A surface that mixes greasy and polar side chains asks a binder to cover the former without stranding the latter away from water. The site studied here, on a metazoan SP-RING-type domain-containing protein, posed that problem: leucines, valine and tryptophans lay among glutamines and acidic residues, largely on helices. The binder was a nanobody of 114 residues. All structures and binding effects described here were predicted by computation, not measured, and may be mistaken.

Target sequence: KRWFQSNNDDSIQQTGILVSLKCPITFKRIQLPARGADCKHIQCFDLQSYLQLNCDRGTWRCPVCNNSAQLEGLEVDQYIWGILSGVNNNKMEVEEITIDPSANWKAHSRETDEEASLSSF

Starting nanobody: QVQLVESGGGLVQAGGSLRLSCAASGSIPNVLFTGWYRQAPGKQRELVAAIIRKEITVYADSVKGRFTLSRDNAKNTVYLQMNSLKPEDTAVYYCNVLTSNDYWGQGTQVTVSS

Computed backbone of the complex, before any changes:
Amino acid sequence: KRWFQSNNDDSIQQTGILVSLKCPITFKRIQLPARGADCKHIQCFDLQSYLQLNCDRGTWRCPVCNNSAQLEGLEVDQYIWGILSGVNNNKMEVEEITIDPSANWKAHSRETDEEASLSSF
Amino acid sequence: QVQLVESGGGLVQAGGSLRLSCAASGSIPNVLFTGWYRQAPGKQRELVAAIIRKEITVYADSVKGRFTLSRDNAKNTVYLQMNSLKPEDTAVYYCNVLTSNDYWGQGTQVTVSS
């Protein structure tokens, strides 16, 4: 809800926030969505991919905002996890979603109700 | 060459309980993630529960309150206690341990009859 600021400038009011279901580390579907406690964005990264990336180097910085995202401060996003579970279980070919101020979501497309029809192979 | 061996699966009536075990053949250093996944026929594999490092336990909403992870470090074994089982819990359950390497068990079948 605090992600929607309708009058921060003179532009047209934002009705939803675009969120990728792909991990910014691997560019593959997020399996377990996580963020650091200090992150100021809805976008998640995949937890296991993040752990594996940092197990040797140990920089522990969020791949989205570059803030410190130490292991002890990582948080699993239960809302995004629920969305991913539904998308995965229904084999939907959705790569991005729009989340509105009421925390409702829909597949990001130009008002098409057949996004799955584009997902052959 | 550490191997993971799952056990404890089987057939149970709805409302029943099962305890899955995942035993490692030796000590695994620097474990980042230990998890249980499941895969029902025709469905994608999904994470059910995990321990991140040694501190943080997470559960999928569908099992929260019914399933409990625990471990016995002396036996190099992780357990998944599954209570109040539902037919929807029917699946092959896989143990996963992540270090710099990725270790998987062979899976154990859980069938919950209605």

Residues were numbered sequentially along each chain, without an antibody numbering scheme. Each candidate carried one or more swaps in the nanobody and was compared with the template, the best design up to that point.

## Candidate 1: L32W

The nanobody's Leu32, in CDR1, lay against target Leu51 and Cys55. With L32W, predicted affinity was lower. Tryptophan kept Cys55 and reached target Trp60 and Leu71 but left Leu51, suggesting that its broad ring could not settle where leucine had.

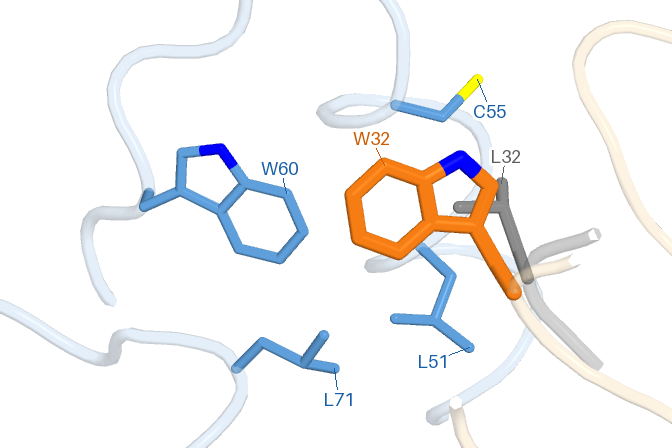
L32W with target Leu51, Cys55, Trp60 and Leu71; close-ups show the old side chain in gray, the new in orange and target residues in blue. These views use one predicted model apiece and draw its polar contacts as dashes; only those that persist from model to model count as bonds in the text.

## Candidate 2: L98G

L98G removed a CDR3 side chain that rested on target Gln48 and Gln52. The modelled interface deteriorated. Glycine only grazed Gln48, so the likely cost was the lost packing against these helical glutamines.

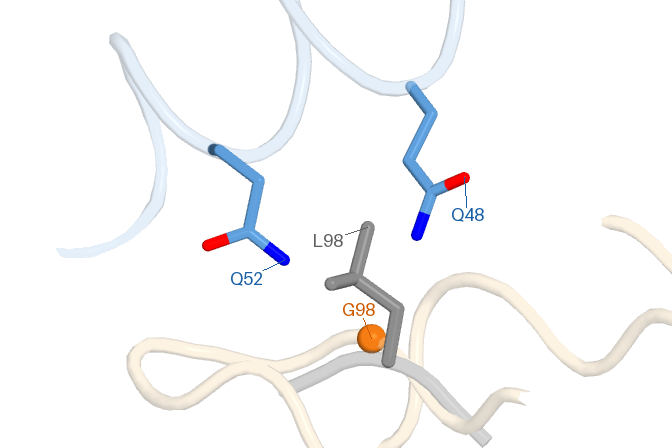
L98G with target Gln48 and Gln52.

## Candidate 3: L32V

L32V shortened the nanobody side chain that met target Leu51 and Cys55. This swap was predicted to weaken binding. Valine reached the same partners, but being smaller and branched nearer the backbone, it probably filled the space less well.

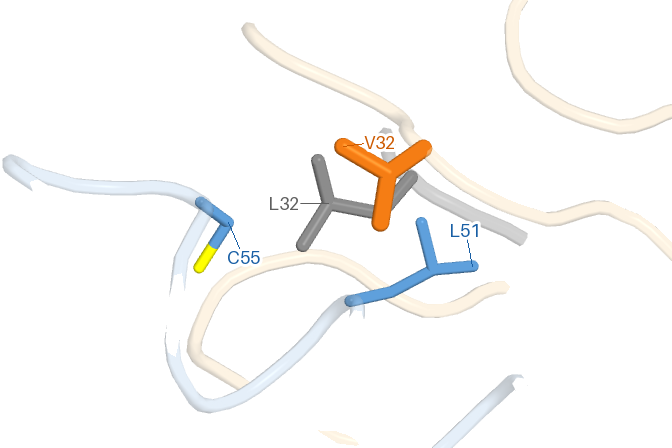
L32V with target Leu51 and Cys55.

## Candidate 4: L32N, F33K and R53K

In the template, nanobody Leu32 touched target Leu51 and Cys55, Phe33 touched target Leu32 and Gln48, and CDR2 Arg53 touched target Leu71. Combining L32N, F33K and R53K was predicted to destabilize the complex severely. No reliable pose emerged. Polar groups on a greasy patch were a plausible cause, though no single swap could be blamed.

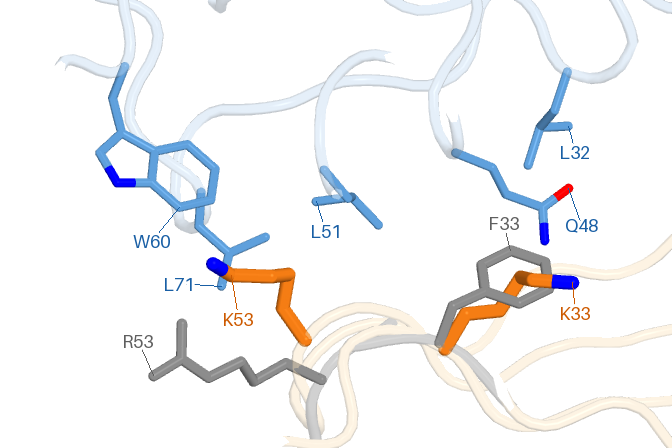
F33K and R53K, laid onto the template's pose, with target Leu32, Gln48, Leu51, Trp60 and Leu71.

## Candidate 5: E55S and T57P

E55S and T57P altered CDR2 residues that had no lasting contact with the target. Predicted affinity was higher, and this candidate became the template. Neither new residue held a steady contact either, leaving the gain unexplained by contacts. Proline may have stiffened the loop, or removing a charge may have helped.

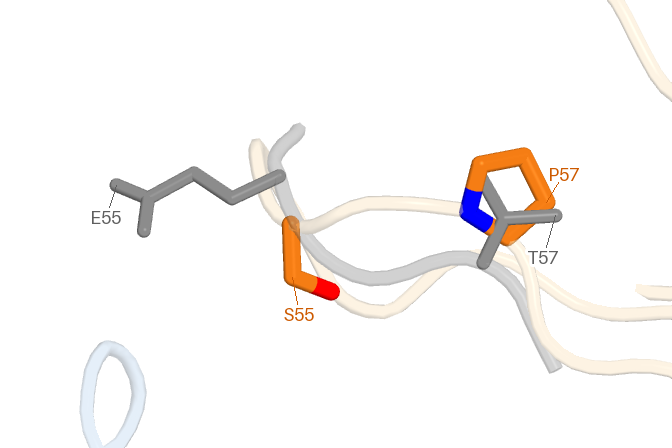
E55S and T57P, with the old binder laid onto the new pose and no target residue near enough to draw.

## Candidate 6: L98I and T99V

Nanobody Leu98 now lay on target Gln48, Leu51 and Gln52, while Thr99 brushed Cys55. With L98I and T99V, the modelled interface deteriorated. Ile98 missed Gln52, and Val99 still only brushed Cys55. Nanobody Ile52 gained target Leu71, but nanobody Leu32 lost Leu51. Altered branching may have disturbed the packing along the helix, though the swaps were not separated.

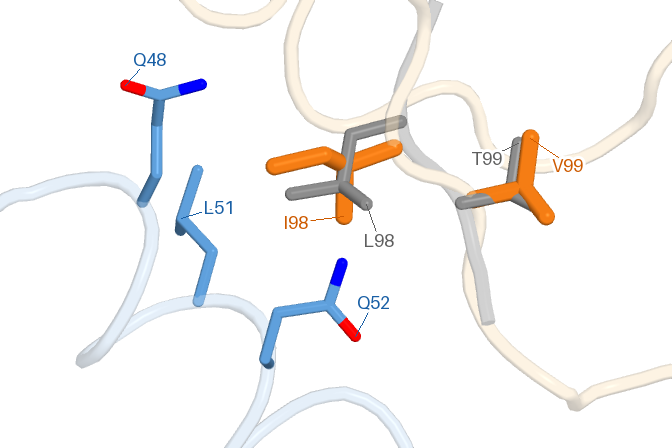
L98I and T99V with target Gln48, Leu51 and Gln52.

## Candidate 7: R53G

R53G deleted the nanobody side chain that leaned on target Leu71. It was predicted to strengthen binding and was carried forward. Glycine scarcely reached Leu71, and hydrogen bonds from nanobody Asp61 to target Gln78 and from Asn96 to target Gln48 disappeared. These losses did not explain a gain; perhaps a long, charged side chain had been costly to accommodate beside leucine.

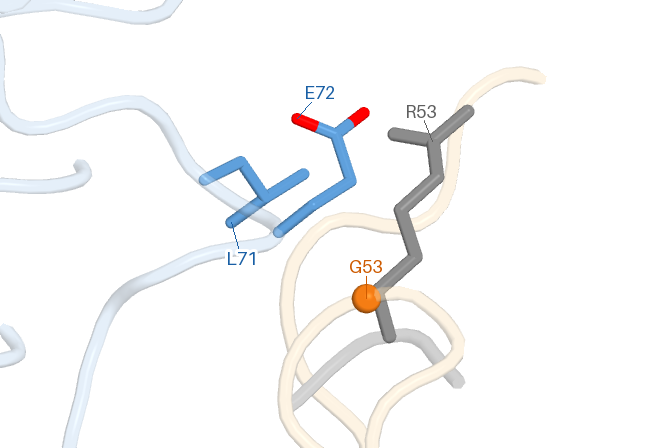
R53G with target Leu71 and Glu72.

## Candidate 8: G53F, V58E and T99F

G53F, V58E and T99F replaced residues that, respectively, grazed target Leu71, rested on Val76 and grazed Cys55. Predicted affinity was far lower. Phe53 packed against Leu71 and Glu72, Glu58 kept Val76 and hydrogen-bonded to Gln78, and Phe99 remained marginal. The bond from nanobody Asn96 to target Gln48 returned. Crowding at position 53 or a partly buried charge at 58 may have outweighed these additions.

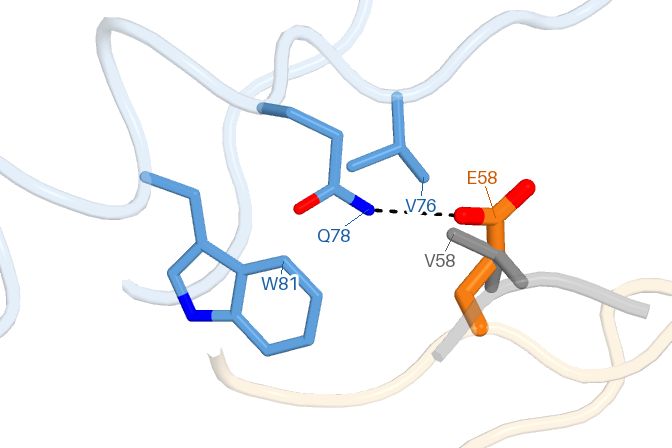
V58E with target Val76, Gln78 and Trp81.

## Candidate 9: S100K

The nanobody's Ser100, in CDR3, sat at the fringe of target Cys55 and Asp56. S100K left predicted affinity essentially unchanged, and the template was kept. Lysine packed against these residues and formed a salt bridge with Asp56. An exposed ion pair often only repays the cost of displacing water, as it may have done here.

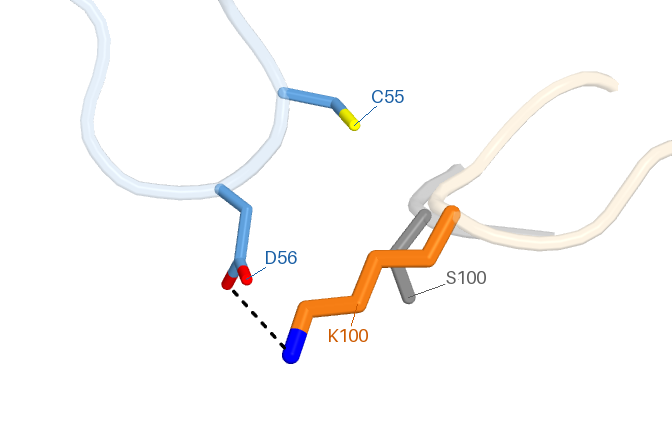
S100K with target Cys55 and Asp56.

## Candidate 10: S100A

S100A removed the hydroxyl from the same serine beside target Cys55 and Asp56. The modelled interface neither improved nor deteriorated. Alanine only skimmed Cys55, while nanobody Ile56 picked up target Glu72. The hydroxyl apparently contributed little.

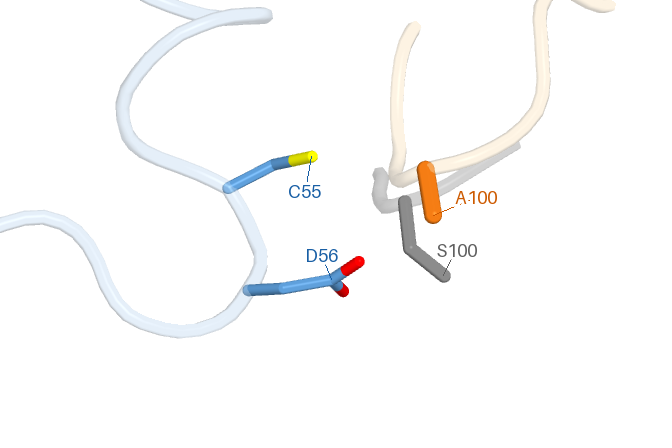
S100A with target Cys55 and Asp56.

## Candidate 11: G53S

G53S added a small side chain where glycine hardly met target Leu71. The swap was predicted to leave binding about the same. Serine contacted Leu71, and nanobody Asp61 regained its hydrogen bond to target Gln78. There seemed to be room for a short side chain, but little reward.

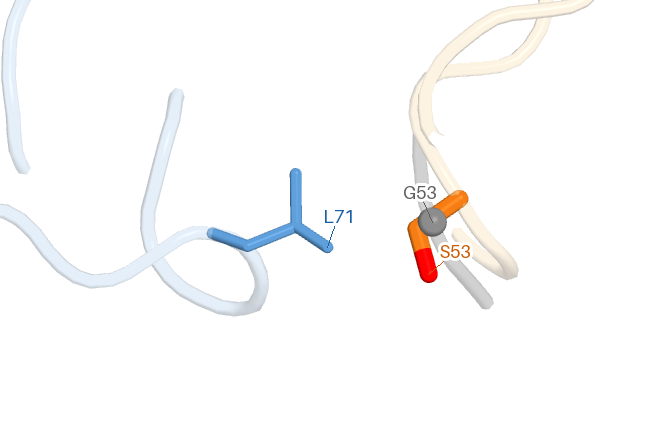
G53S with target Leu71.

## Candidate 12: L32F, S55R and V58W

In this template, nanobody Leu32 touched target Cys55, Ser55 skirted Leu71 and Glu72, and Val58 lay on Val76. L32F, S55R and V58W together were predicted to weaken binding greatly. The candidate could not be placed on the target with confidence. Every swap added bulk, which suggested crowding without identifying its source.

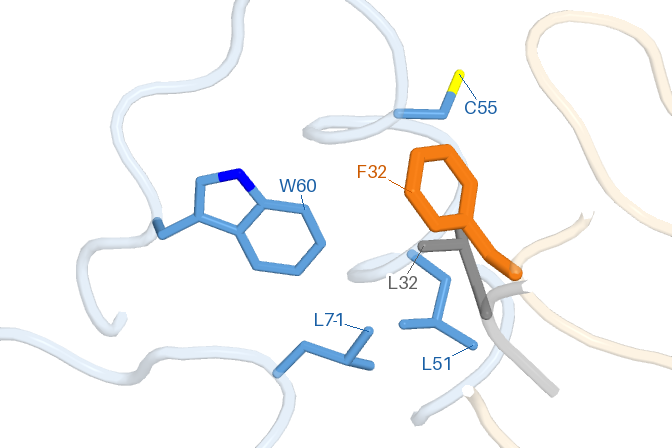
L32F with target Leu51, Cys55, Trp60 and Leu71.

## Candidate 13: G53D and S100D

G53D and S100D put acids where the template lightly touched target Leu71 and the Cys55–Asp56 pair, respectively. Predicted affinity hardly moved. Asp53 met Leu71 close to the like charge of Glu72, and Asp100 only brushed Cys55. Nanobody Asp61 and Asn96 regained their hydrogen bonds to target Gln78 and Gln48. Water may have screened the repulsion, or those bonds may have offset it.

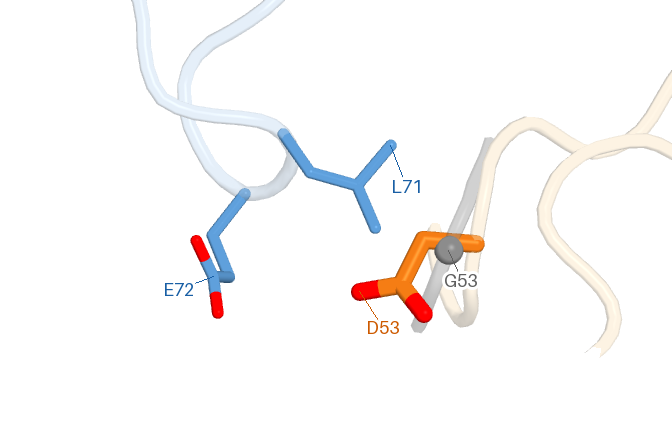
G53D with target Leu71 and Glu72.

## Candidate 14: F33Y and I52T

Nanobody Phe33 covered target Leu32, Leu47, Gln48 and Leu51, while Ile52 touched target Leu47 and Leu74. With F33Y and I52T, the modelled interface deteriorated sharply. Tyr33 lost target Leu32, and Thr52 lost Leu74. Each swap brought a hydroxyl into a leucine-rich patch, where it probably found poor compensation for leaving water.

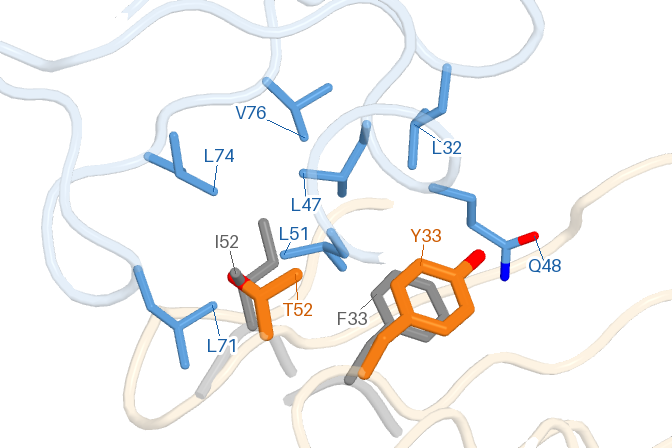
F33Y and I52T with target Leu32, Leu47, Gln48, Leu51, Leu71, Leu74 and Val76.

## Candidate 15: S100D and D102E

S100D and D102E changed CDR3 residues on the margins of the site, Ser100 near target Cys55 and Asp56, and Asp102 near Gln52. The pair was predicted neither to stabilize nor to destabilize the complex. Asp100 grazed Cys55, Glu102 had no persistent partner, and nanobody Ile56 gained target Glu72. This end of the loop appeared tolerant, presumably because it stayed exposed.

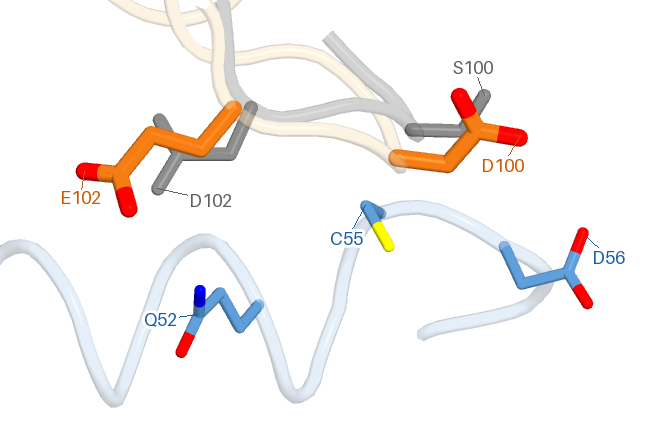
S100D and D102E with target Gln52, Cys55 and Asp56.

## Candidate 16: P29R, Y59N and S100K

Nanobody Pro29 had no steady partner, Tyr59 hydrogen-bonded through its backbone to target Gln78, and Ser100 bordered Cys55 and Asp56. With P29R, Y59N and S100K, the modelled interface improved, giving a new template. Arg29 found no steady partner, Asn59 kept the backbone bond, and Lys100 packed on Cys55 and formed a salt bridge with Asp56. Nanobody Ile52 and Ile56 gained target Leu71 and Glu72, respectively. Since S100K alone had been neutral, the gain probably involved the other swaps or the combination.

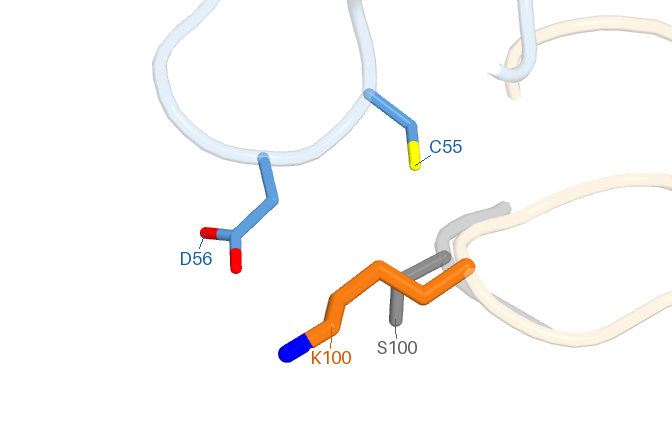
S100K with target Cys55 and Asp56.

## Candidate 17: F33Y

F33Y alone added a hydroxyl to the ring covering target Leu32, Leu47, Gln48 and Leu51. It was predicted to destabilize the complex. Tyrosine lost target Leu32 and Gln48, although nanobody Leu98 picked up Gln48. The patch seemed to prefer a wholly nonpolar ring. The larger drop in candidate 14 hinted that I52T had also been costly, though the templates differed.

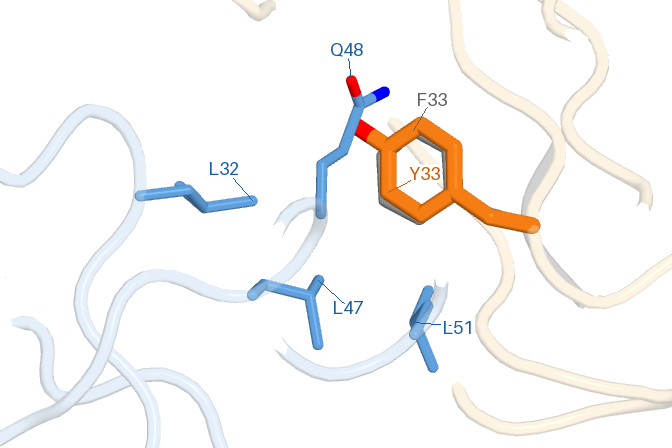
F33Y with target Leu32, Leu47, Gln48 and Leu51.

## Candidate 18: G53R, I56K and K100S

Nanobody Gly53 grazed target Leu71, Ile56 rested on Glu72, and Lys100 paired with Asp56 beside Cys55. After G53R, I56K and K100S, predicted affinity was lower. Arg53 packed on Leu71 and formed a salt bridge with Glu72, Lys56 held no steady contact, and Ser100 lost the bridge to Asp56. The result agreed with the earlier benefit of removing Arg53, but did not isolate it.

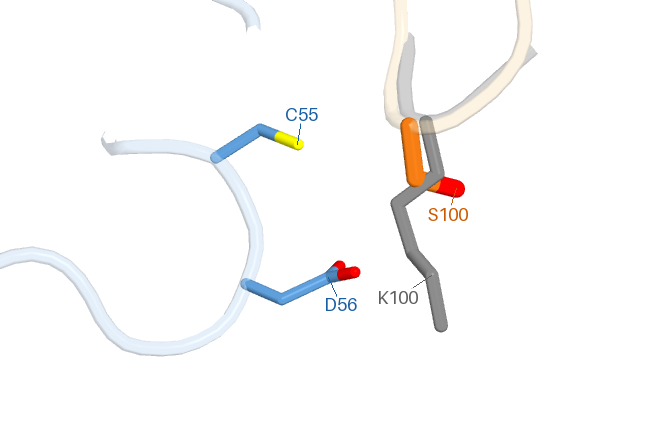
K100S with target Cys55 and Asp56.

## Candidate 19: I56R

I56R put a positive charge in place of the isoleucine lying on target Glu72. Predicted affinity stayed about level, and the template was retained. Arginine formed no lasting contact, even with that acid. Nanobody Asp61 regained target Gln78, while Ile52 lost Leu71. The packing at position 56 therefore seemed dispensable.

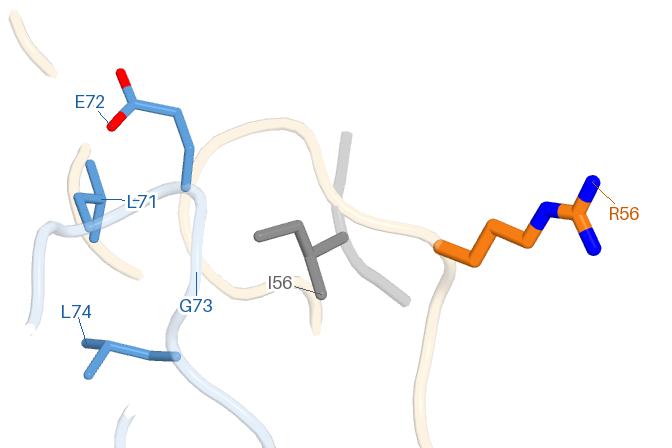
I56R with target Leu71, Glu72, Gly73 and Leu74.

## What the target asked of a binder

The best design was candidate 16, which carried P29R, R53G, E55S, T57P, Y59N and S100K. Its predicted affinity was far higher than that of the starting nanobody, and its interface was modelled with confidence.

Final nanobody: QVQLVESGGGLVQAGGSLRLSCAASGSIRNVLFTGWYRQAPGKQRELVAAIIGKSIPVNADSVKGRFTLSRDNAKNTVYLQMNSLKPEDTAVYYCNVLTKNDYWGQGTQVTVSS

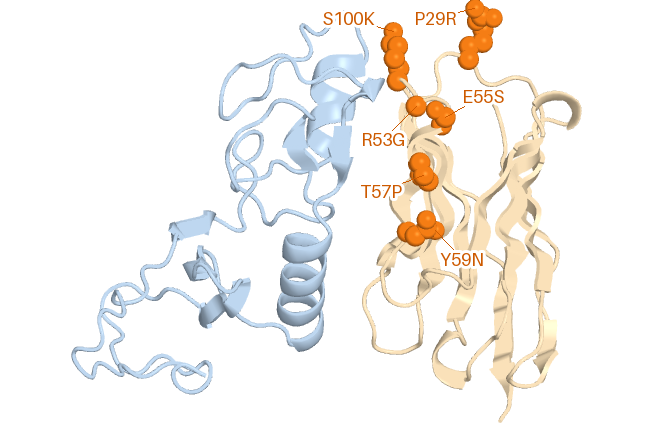
The whole final complex, with the target in pale blue, the nanobody in pale orange and side chains that differ from the start as orange spheres.

The predictions favored a closely fitted nonpolar core. This meant leucine at nanobody position 32 against target Leu51 and Cys55, phenylalanine at 33 over target Leu32, Leu47, Gln48 and Leu51, and leucine at 98 against Leu51 and Gln52. Ile52 on the target's leucines and Val58 on Val76 and Trp81 extended that core, though neither was varied alone. Untested framework residues completed the interface: nanobody Tyr37 hydrogen-bonded to target Gln48, Gln44 met Asn88, and Leu47 and Ala60 lay against Trp81. Position 59 held target Gln78 through its backbone.

Around the core, the predictions favored glycine or a short side chain at nanobody position 53, together with the Ser55–Pro57 pair and the combination of Arg29, Asn59 and Lys100. Positions 56 and 100 tolerated charge, but a salt bridge alone brought no computed gain. The changes to avoid were resizing Leu32, stripping the side chain from Leu98, placing bulk at 53, and bringing polar groups, even a single hydroxyl, onto the target's leucine patch.